Engineer: An arginine stands out on a helix of the target, offering both a positive charge and a long aliphatic stem to pack against. It belongs to the ribonuclease P protein component from Chloroflexota.

The target sequence is: MNRKYRLTNSSDFQRVRRTGKSFAHPLAILIASANDLPISRFGFTTGKALGSAVRRNRAKRLLREAIREQLTAIEPGWDIVVIARPMMIESSWSDILQAITNLLQRAGVFGK

The starting minibinder, 76 residues long, is: QELENFSEDEEEALLVLSAEFNAAKNDGGFDLADVLDSFDAALSEGKEDDDGDVRYSDDFKRLVRELRDEFRRYFQ

Predicted starting complex, target first:
Amino acid sequence: MNRKYRLTNSSDFQRVRRTGKSFAHPLAILIASANDLPISRFGFTTGKALGSAVRRNRAKRLLREAIREQLTAIEPGWDIVVIARPMMIESSWSDILQAITNLLQRAGVFGK
Amino acid sequence: QELENFSEDEEEALLVLSAEFNAAKNDGGFDLADVLDSFDAALSEGKEDDDGDVRYSDDFKRLVRELRDEFRRYFQ
Repeated sequence: MNRKYRLTNSSDFQRVRRTGKSFAHPLAILIASANDLPISRFGFTTGKALGSAVRRNRAKRLLREAIREQLTAIEPGWDIVVIARPMMIESSWSDILQAITNLLQRAGVFGK
Repeated sequence: QELENFSEDEEEALLVLSAEFNAAKNDGGFDLADVLDSFDAALSEGKEDDDGDVRYSDDFKRLVRELRDEFRRYFQ
């Protein structure tokens, strides 16, 4: 994913934490906060409960791929953080895609 | 209302803990014990993390304790 679409610094995380709305699914949590940019930006993270760095990096990669599948449908102007939950790494790709689509729809960030 | 300048790792951890708190508040499918364990893990992390050094500031740990106490009161 292009670097300009990434949330990368502590001030971005702080703003999303303070101003974002959270949406939960058994496989992931999504936080969405409006921004003033002509693009949407994405952050991917996990909790410590997911385990090793290898497992956490794999979970982040799965989340990035799921968002990439929906990227053209996502409206500009959102900062979005997605948090992998432990059950996600044991789930099928189809279930992960459904979870992410569900969360994006509930957050109201699709153009439909 | 903290004006503390937390590190990137601290802000990421707070974001995850806050998100889990909010999910438990709004979604009865969350296991409350798992969320409390996440708070306790964050408080222990500043002592013996994967790098072997204390990584979290006293101000961060104080805030995490306050959030954990608020969580407990909410679900009493």

How do they meet?

Analyst: Every structure and outcome here is a computed prediction, with no experimental measurement behind it. That arginine is target Arg17. From the binder's first helix, Glu11 forms a salt bridge with it, while Leu14 and Ser18 rest against it. Binder Leu15, Val16, Ala19 and Glu20 cover a hydrophobic patch that includes target Ile29, Ile31, Val81 and Ile83, and binder Glu12 hydrogen-bonds to target Thr45. This design is our template until a candidate scores above it.

Engineer: What does the binder swap Glu11Tyr do?

Analyst: It scores below the template. Besides its salt bridge, the glutamate touches target Ser10 and hydrogen-bonds to Gln14. The tyrosine candidate has no reliable pose, so I can only infer that the ring is too bulky for this polar spot.

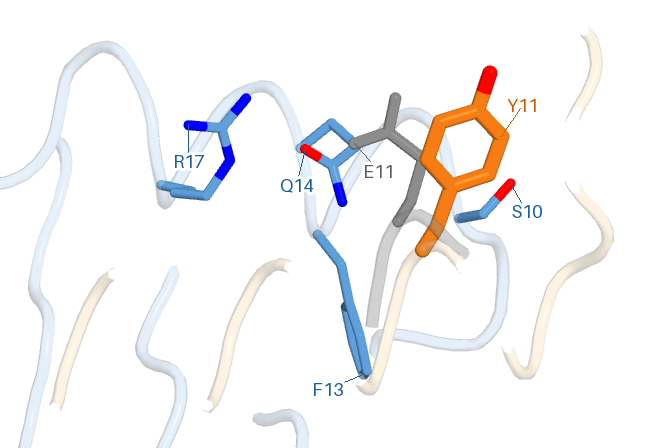
Glu11Tyr, with the old side chain gray, the new one orange, and target Ser10, Phe13, Gln14 and Arg17 blue. Only one of the repeated predictions is pictured each time, with dashes for its possible hydrogen bonds; only those that persist from model to model count as bonds in the text.

Engineer: And Leu15Trp, a turn along the helix?

Analyst: That is expected to hurt badly. Leucine nestles among target Phe13, Val16, Arg17, Ile31 and Val81. With tryptophan, the binder cannot be placed with confidence. Both side chains are hydrophobic, so the likely trouble is an indole too large for the pocket.

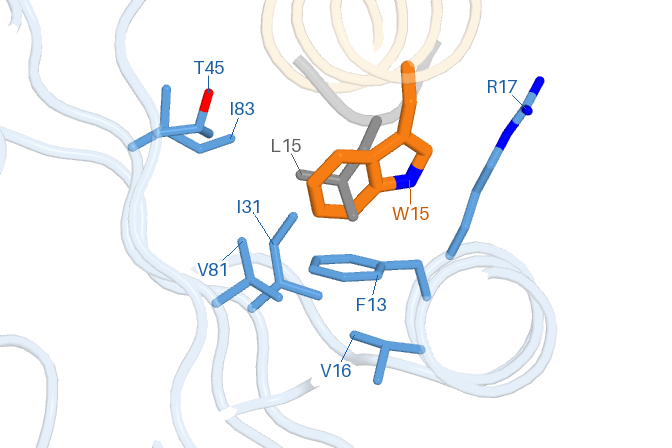
Leu15Trp among target Phe13, Val16, Arg17, Ile31, Val81 and Ile83.

Engineer: How does Ala19Glu fare?

Analyst: It scores far below the template. The alanine's methyl group lies against target Ile29 and Ile31. No dependable pose emerges for glutamate, which probably forces extra bulk and a charge onto a greasy surface.

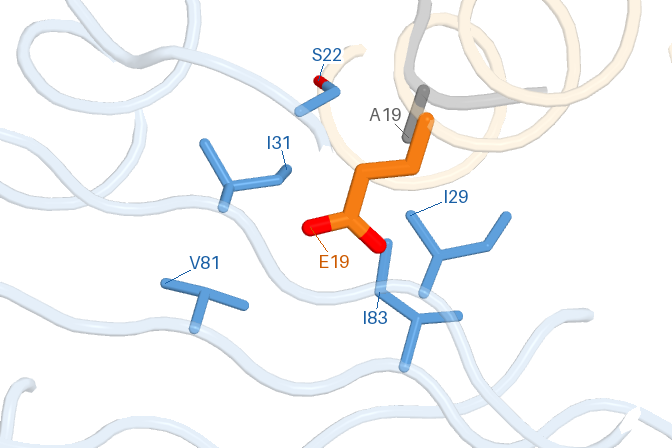
Ala19Glu overlaid on the template's pose, with target Ser22, Ile29, Ile31, Val81 and Ile83.

Engineer: What about Glu8Asn, early in that helix?

Analyst: It scores about level. Glutamate leans on target Phe13, whereas asparagine meets Asn9 and Ser10, hydrogen-bonding to the serine's side chain and backbone. Elsewhere, binder Val16 gains contact with target Thr45, and binder Phe30 leaves target Ala24. The trades seem to cancel, and Glu8 stays.

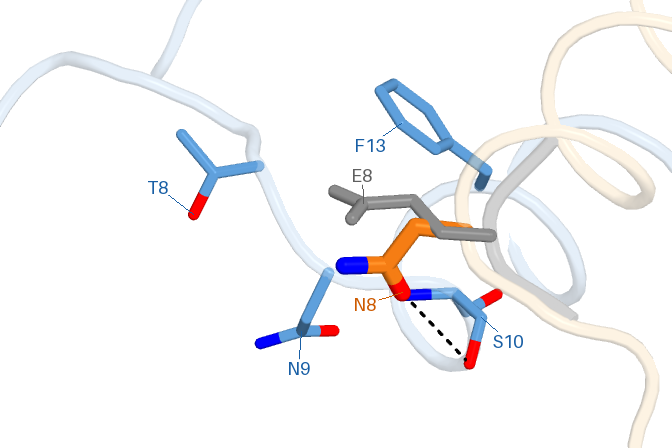
Glu8Asn beside target Thr8, Asn9, Ser10 and Phe13.

Engineer: What happens with Ser18Thr?

Analyst: This candidate scores above the template and replaces it. Both side chains rest against target Arg17. Threonine keeps the hydroxyl and adds a methyl group, which may fit the arginine's stem more snugly, though no new contact appears.

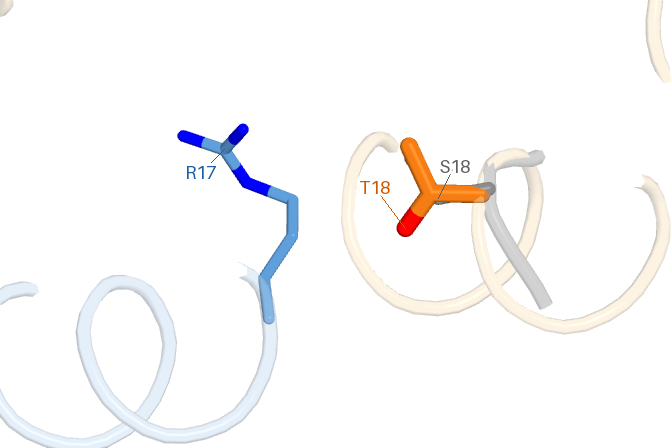
Ser18Thr next to target Arg17.

Engineer: And Asp49Thr, in a binder loop?

Analyst: It makes no real difference. Neither residue holds a steady contact with the target. Binder Glu8 picks up target Asn9, but the swap is not kept.

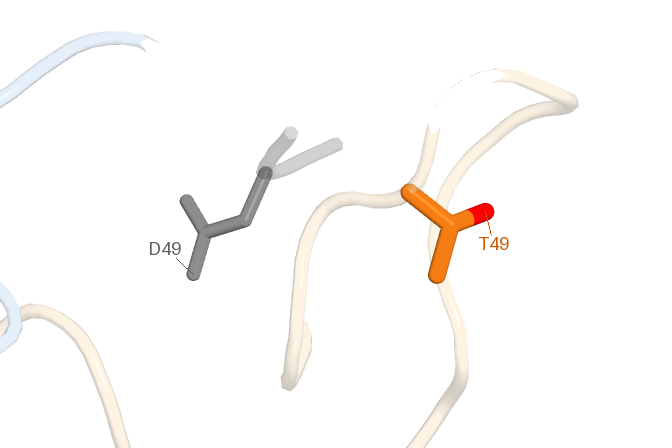
Asp49Thr, with the old binder overlaid on the new pose and no target residue near enough to draw.

Engineer: What of Ala42Thr, on the second helix?

Analyst: It is expected to help, and joins Thr18 in the template. Alanine and threonine both only graze target Lys48. Binder Glu8 gains target Asn9, but it does so in the previous candidate without benefit, so the contacts leave this result unexplained.

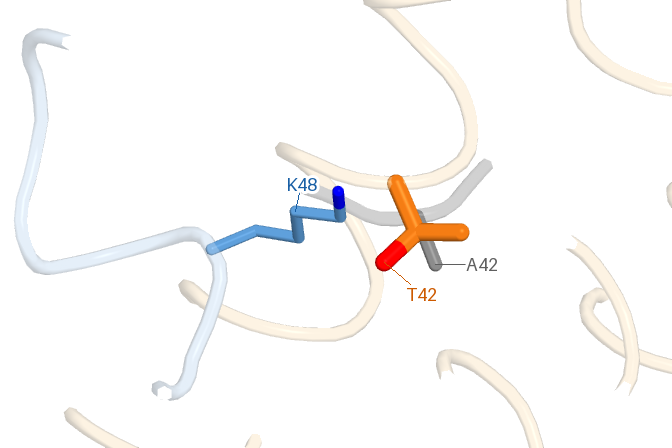
Ala42Thr near target Lys48.

Engineer: Back on the first helix, how is Glu11Thr?

Analyst: It scores below the template. Threonine keeps the contact with target Ser10 and the hydrogen bond to Gln14, adds Phe13, and drops the Arg17 salt bridge. Binder Glu8 and Glu12 also lose target Asn9 and Phe13, respectively. A side chain that branches near the backbone may sit awkwardly here and unsettle its neighbors.

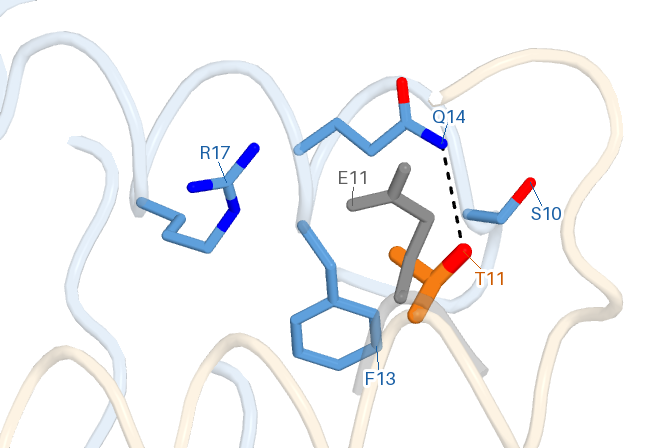
Glu11Thr with target Ser10, Phe13, Gln14 and Arg17.

Engineer: What does Leu14Gly+Glu45Thr give?

Analyst: Roughly a tie, so neither swap is kept. Glycine gives up most of leucine's contact with target Arg17. In the binder's loop, Thr45 only brushes target Lys48, where glutamate makes a salt bridge. Binder Ala41 gains target Ala49. Either that compensates or the lost contacts matter little; the pair cannot tell us which.

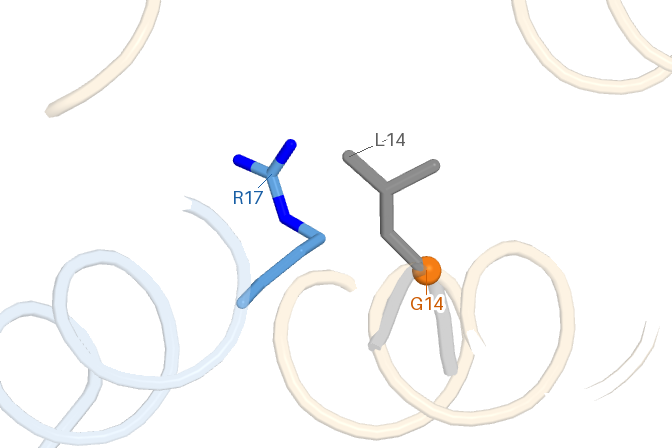
Leu14Gly beside target Arg17.

Engineer: And Leu14Arg+Ala41Val, one on each helix?

Analyst: Together they score far below the template. Binder Arg14 still lies against target Arg17, but now brings like charges together. Binder Val41 touches target Lys48, as alanine does. Binder Ala19 gains target Ile29 and binder Glu20 pairs with target Arg85, yet binder Glu11 loses its hydrogen bond to target Gln14, and binder Glu8 and Glu12 part from target Asn9 and Phe13. Repulsion is a plausible cause, though the valine may share the blame.

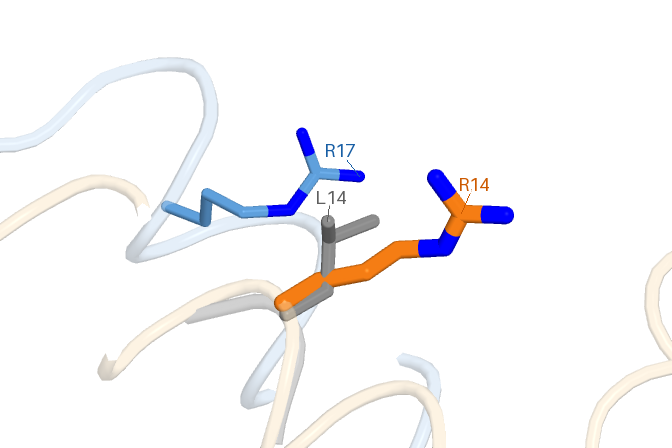
Leu14Arg alongside target Arg17.

Engineer: How about Ala41Asp?

Analyst: That swap is expected to hurt. Aspartate touches target Lys48 just as alanine does, with no salt bridge between them, although binder Asp49 gains one with target Arg56. Perhaps the spot suits a small side chain, and a carboxylate sheds water there for little return.

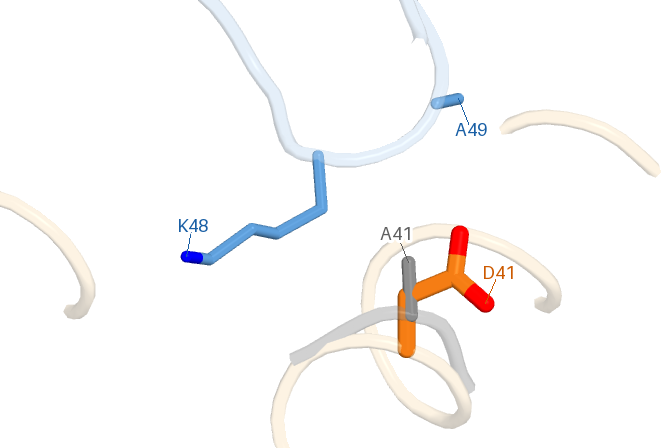
Ala41Asp with target Lys48 and Ala49.

Engineer: Where does Leu14Phe land?

Analyst: Below the template. The ring takes over leucine's contact with target Arg17. Nearby, binder Glu11 loses its salt bridge and exchanges packing against target Ser10 for a hydrogen bond, while binder Glu8 loses target Asn9. The added bulk seems to disturb this end of the interface.

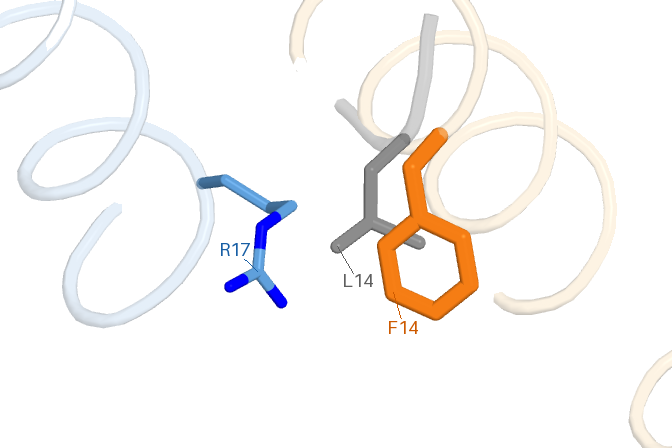
Leu14Phe next to target Arg17.

Engineer: And Glu11Asp?

Analyst: It scores much the same, and the template stands. The shorter acid gives up the salt bridge to target Arg17 but touches and hydrogen-bonds to both Ser10 and Gln14. That suggests local hydrogen bonds can stand in for the bridge.

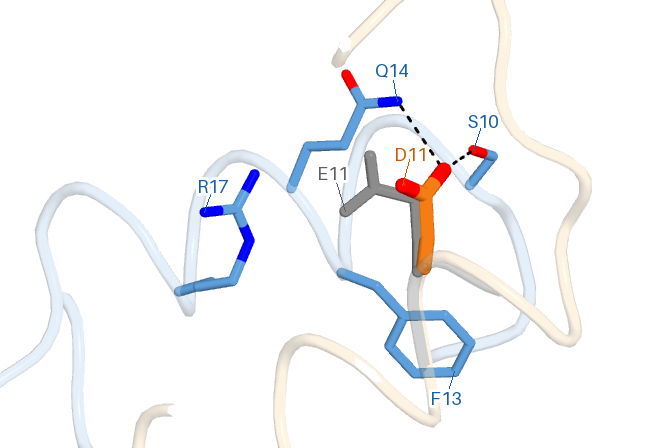
Glu11Asp among target Ser10, Phe13, Gln14 and Arg17.

Engineer: What about Val16Ile in the binder's first helix?

Analyst: The candidate scores below the template. Valine sits against target Thr45, Thr46 and Ile83, and isoleucine exchanges Thr46 for Gly47. The extra carbon may spoil a close fit, though so small a shift is thin evidence.

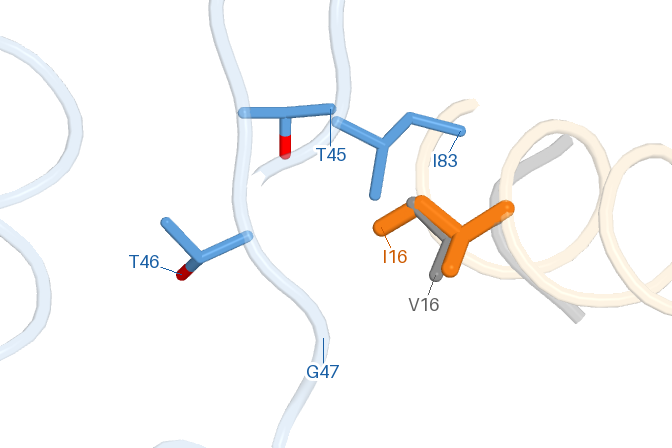
Val16Ile with target Thr45, Thr46, Gly47 and Ile83.

Engineer: How does Ser38Glu+Glu45Ser do?

Analyst: It scores above the template, and both swaps carry forward. On the second helix, Ser38 only skims target Gly47 and Ala49. Glutamate reaches Gly47 and hydrogen-bonds to the backbone of target Lys48 and Ala49, whose amide groups are natural partners for a carboxylate. Binder Ser45 gives up the Lys48 salt bridge, while binder Glu20 gains one with target Arg85 and binder Ala41 meets target Ala49. The backbone bonds are an attractive explanation, but neither swap appears alone, so the credit goes to the pair.

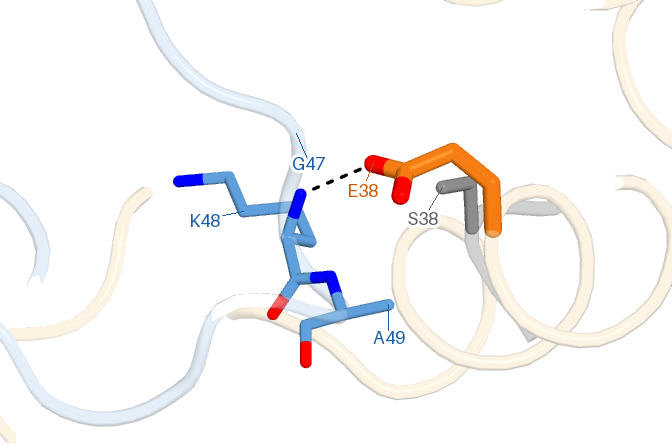
Ser38Glu beside target Gly47, Lys48 and Ala49.

Engineer: What does Glu11Ser do?

Analyst: It is expected neither to help nor to hurt, so Glu11 stays. Like aspartate, serine lacks the Arg17 bridge but hydrogen-bonds to target Ser10 and Gln14. The backbone of binder Phe6 also bonds to target Ser10. A negative charge appears optional here.

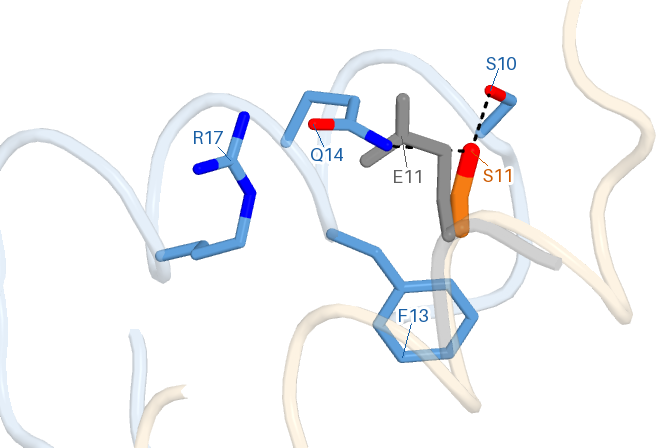
Glu11Ser with target Ser10, Phe13, Gln14 and Arg17.

Engineer: And Glu20Leu, farther along the first helix?

Analyst: It is expected to help, and enters the template. Leucine keeps glutamate's contact with target Ile29 and forfeits the salt bridge to Arg85, while binder Phe30 loses target Ala24. A nonpolar partner for the isoleucine is presumably worth more than that charge pair.

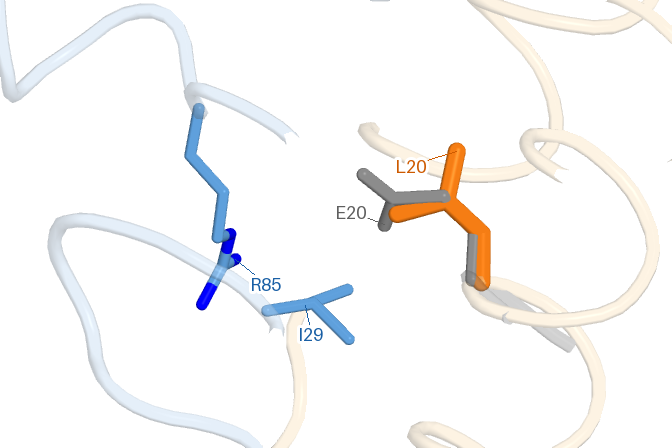
Glu20Leu near target Ile29 and Arg85.

Engineer: Which design comes out best overall?

Analyst: The one carrying Ser18Thr+Glu20Leu+Ser38Glu+Ala42Thr+Glu45Ser. It scores far above the start, and its interface is predicted with confidence.

Its sequence is: QELENFSEDEEEALLVLTALFNAAKNDGGFDLADVLDEFDATLSSGKEDDDGDVRYSDDFKRLVRELRDEFRRYFQ

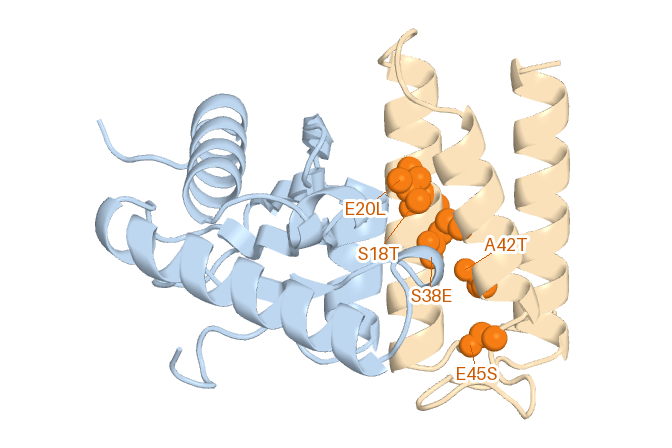
The whole final complex, with the target pale blue, the binder pale orange, and side chains that differ from the start as orange spheres.

Engineer: So what does this target want from a binder?

Analyst: The predictions favor a helix that lays modestly sized nonpolar side chains on the hydrophobic patch: binder Leu15 in the pocket by target Phe13 and Ile31, binder Val16 on target Ile83, and binder Leu20 on target Ile29. Binder Thr18 and Leu14 flank target Arg17, and binder Glu12 bonds to target Thr45. Binder position 11 accepts glutamate, aspartate or serine as a partner for target Ser10 and Gln14.

On the second helix, they favor binder Glu38 against the backbone of target Lys48 and Ala49, accompanied by Ser45 in the following loop, along with a small Ala41 and, for unclear reasons, Thr42. Binder Asp34 pairs with target Arg85 in the final model.

They disfavor aromatic rings at binder positions 11, 14 and 15, threonine at 11, isoleucine at 16, acids at 19 and 41, and arginine at 14 combined with valine at 41.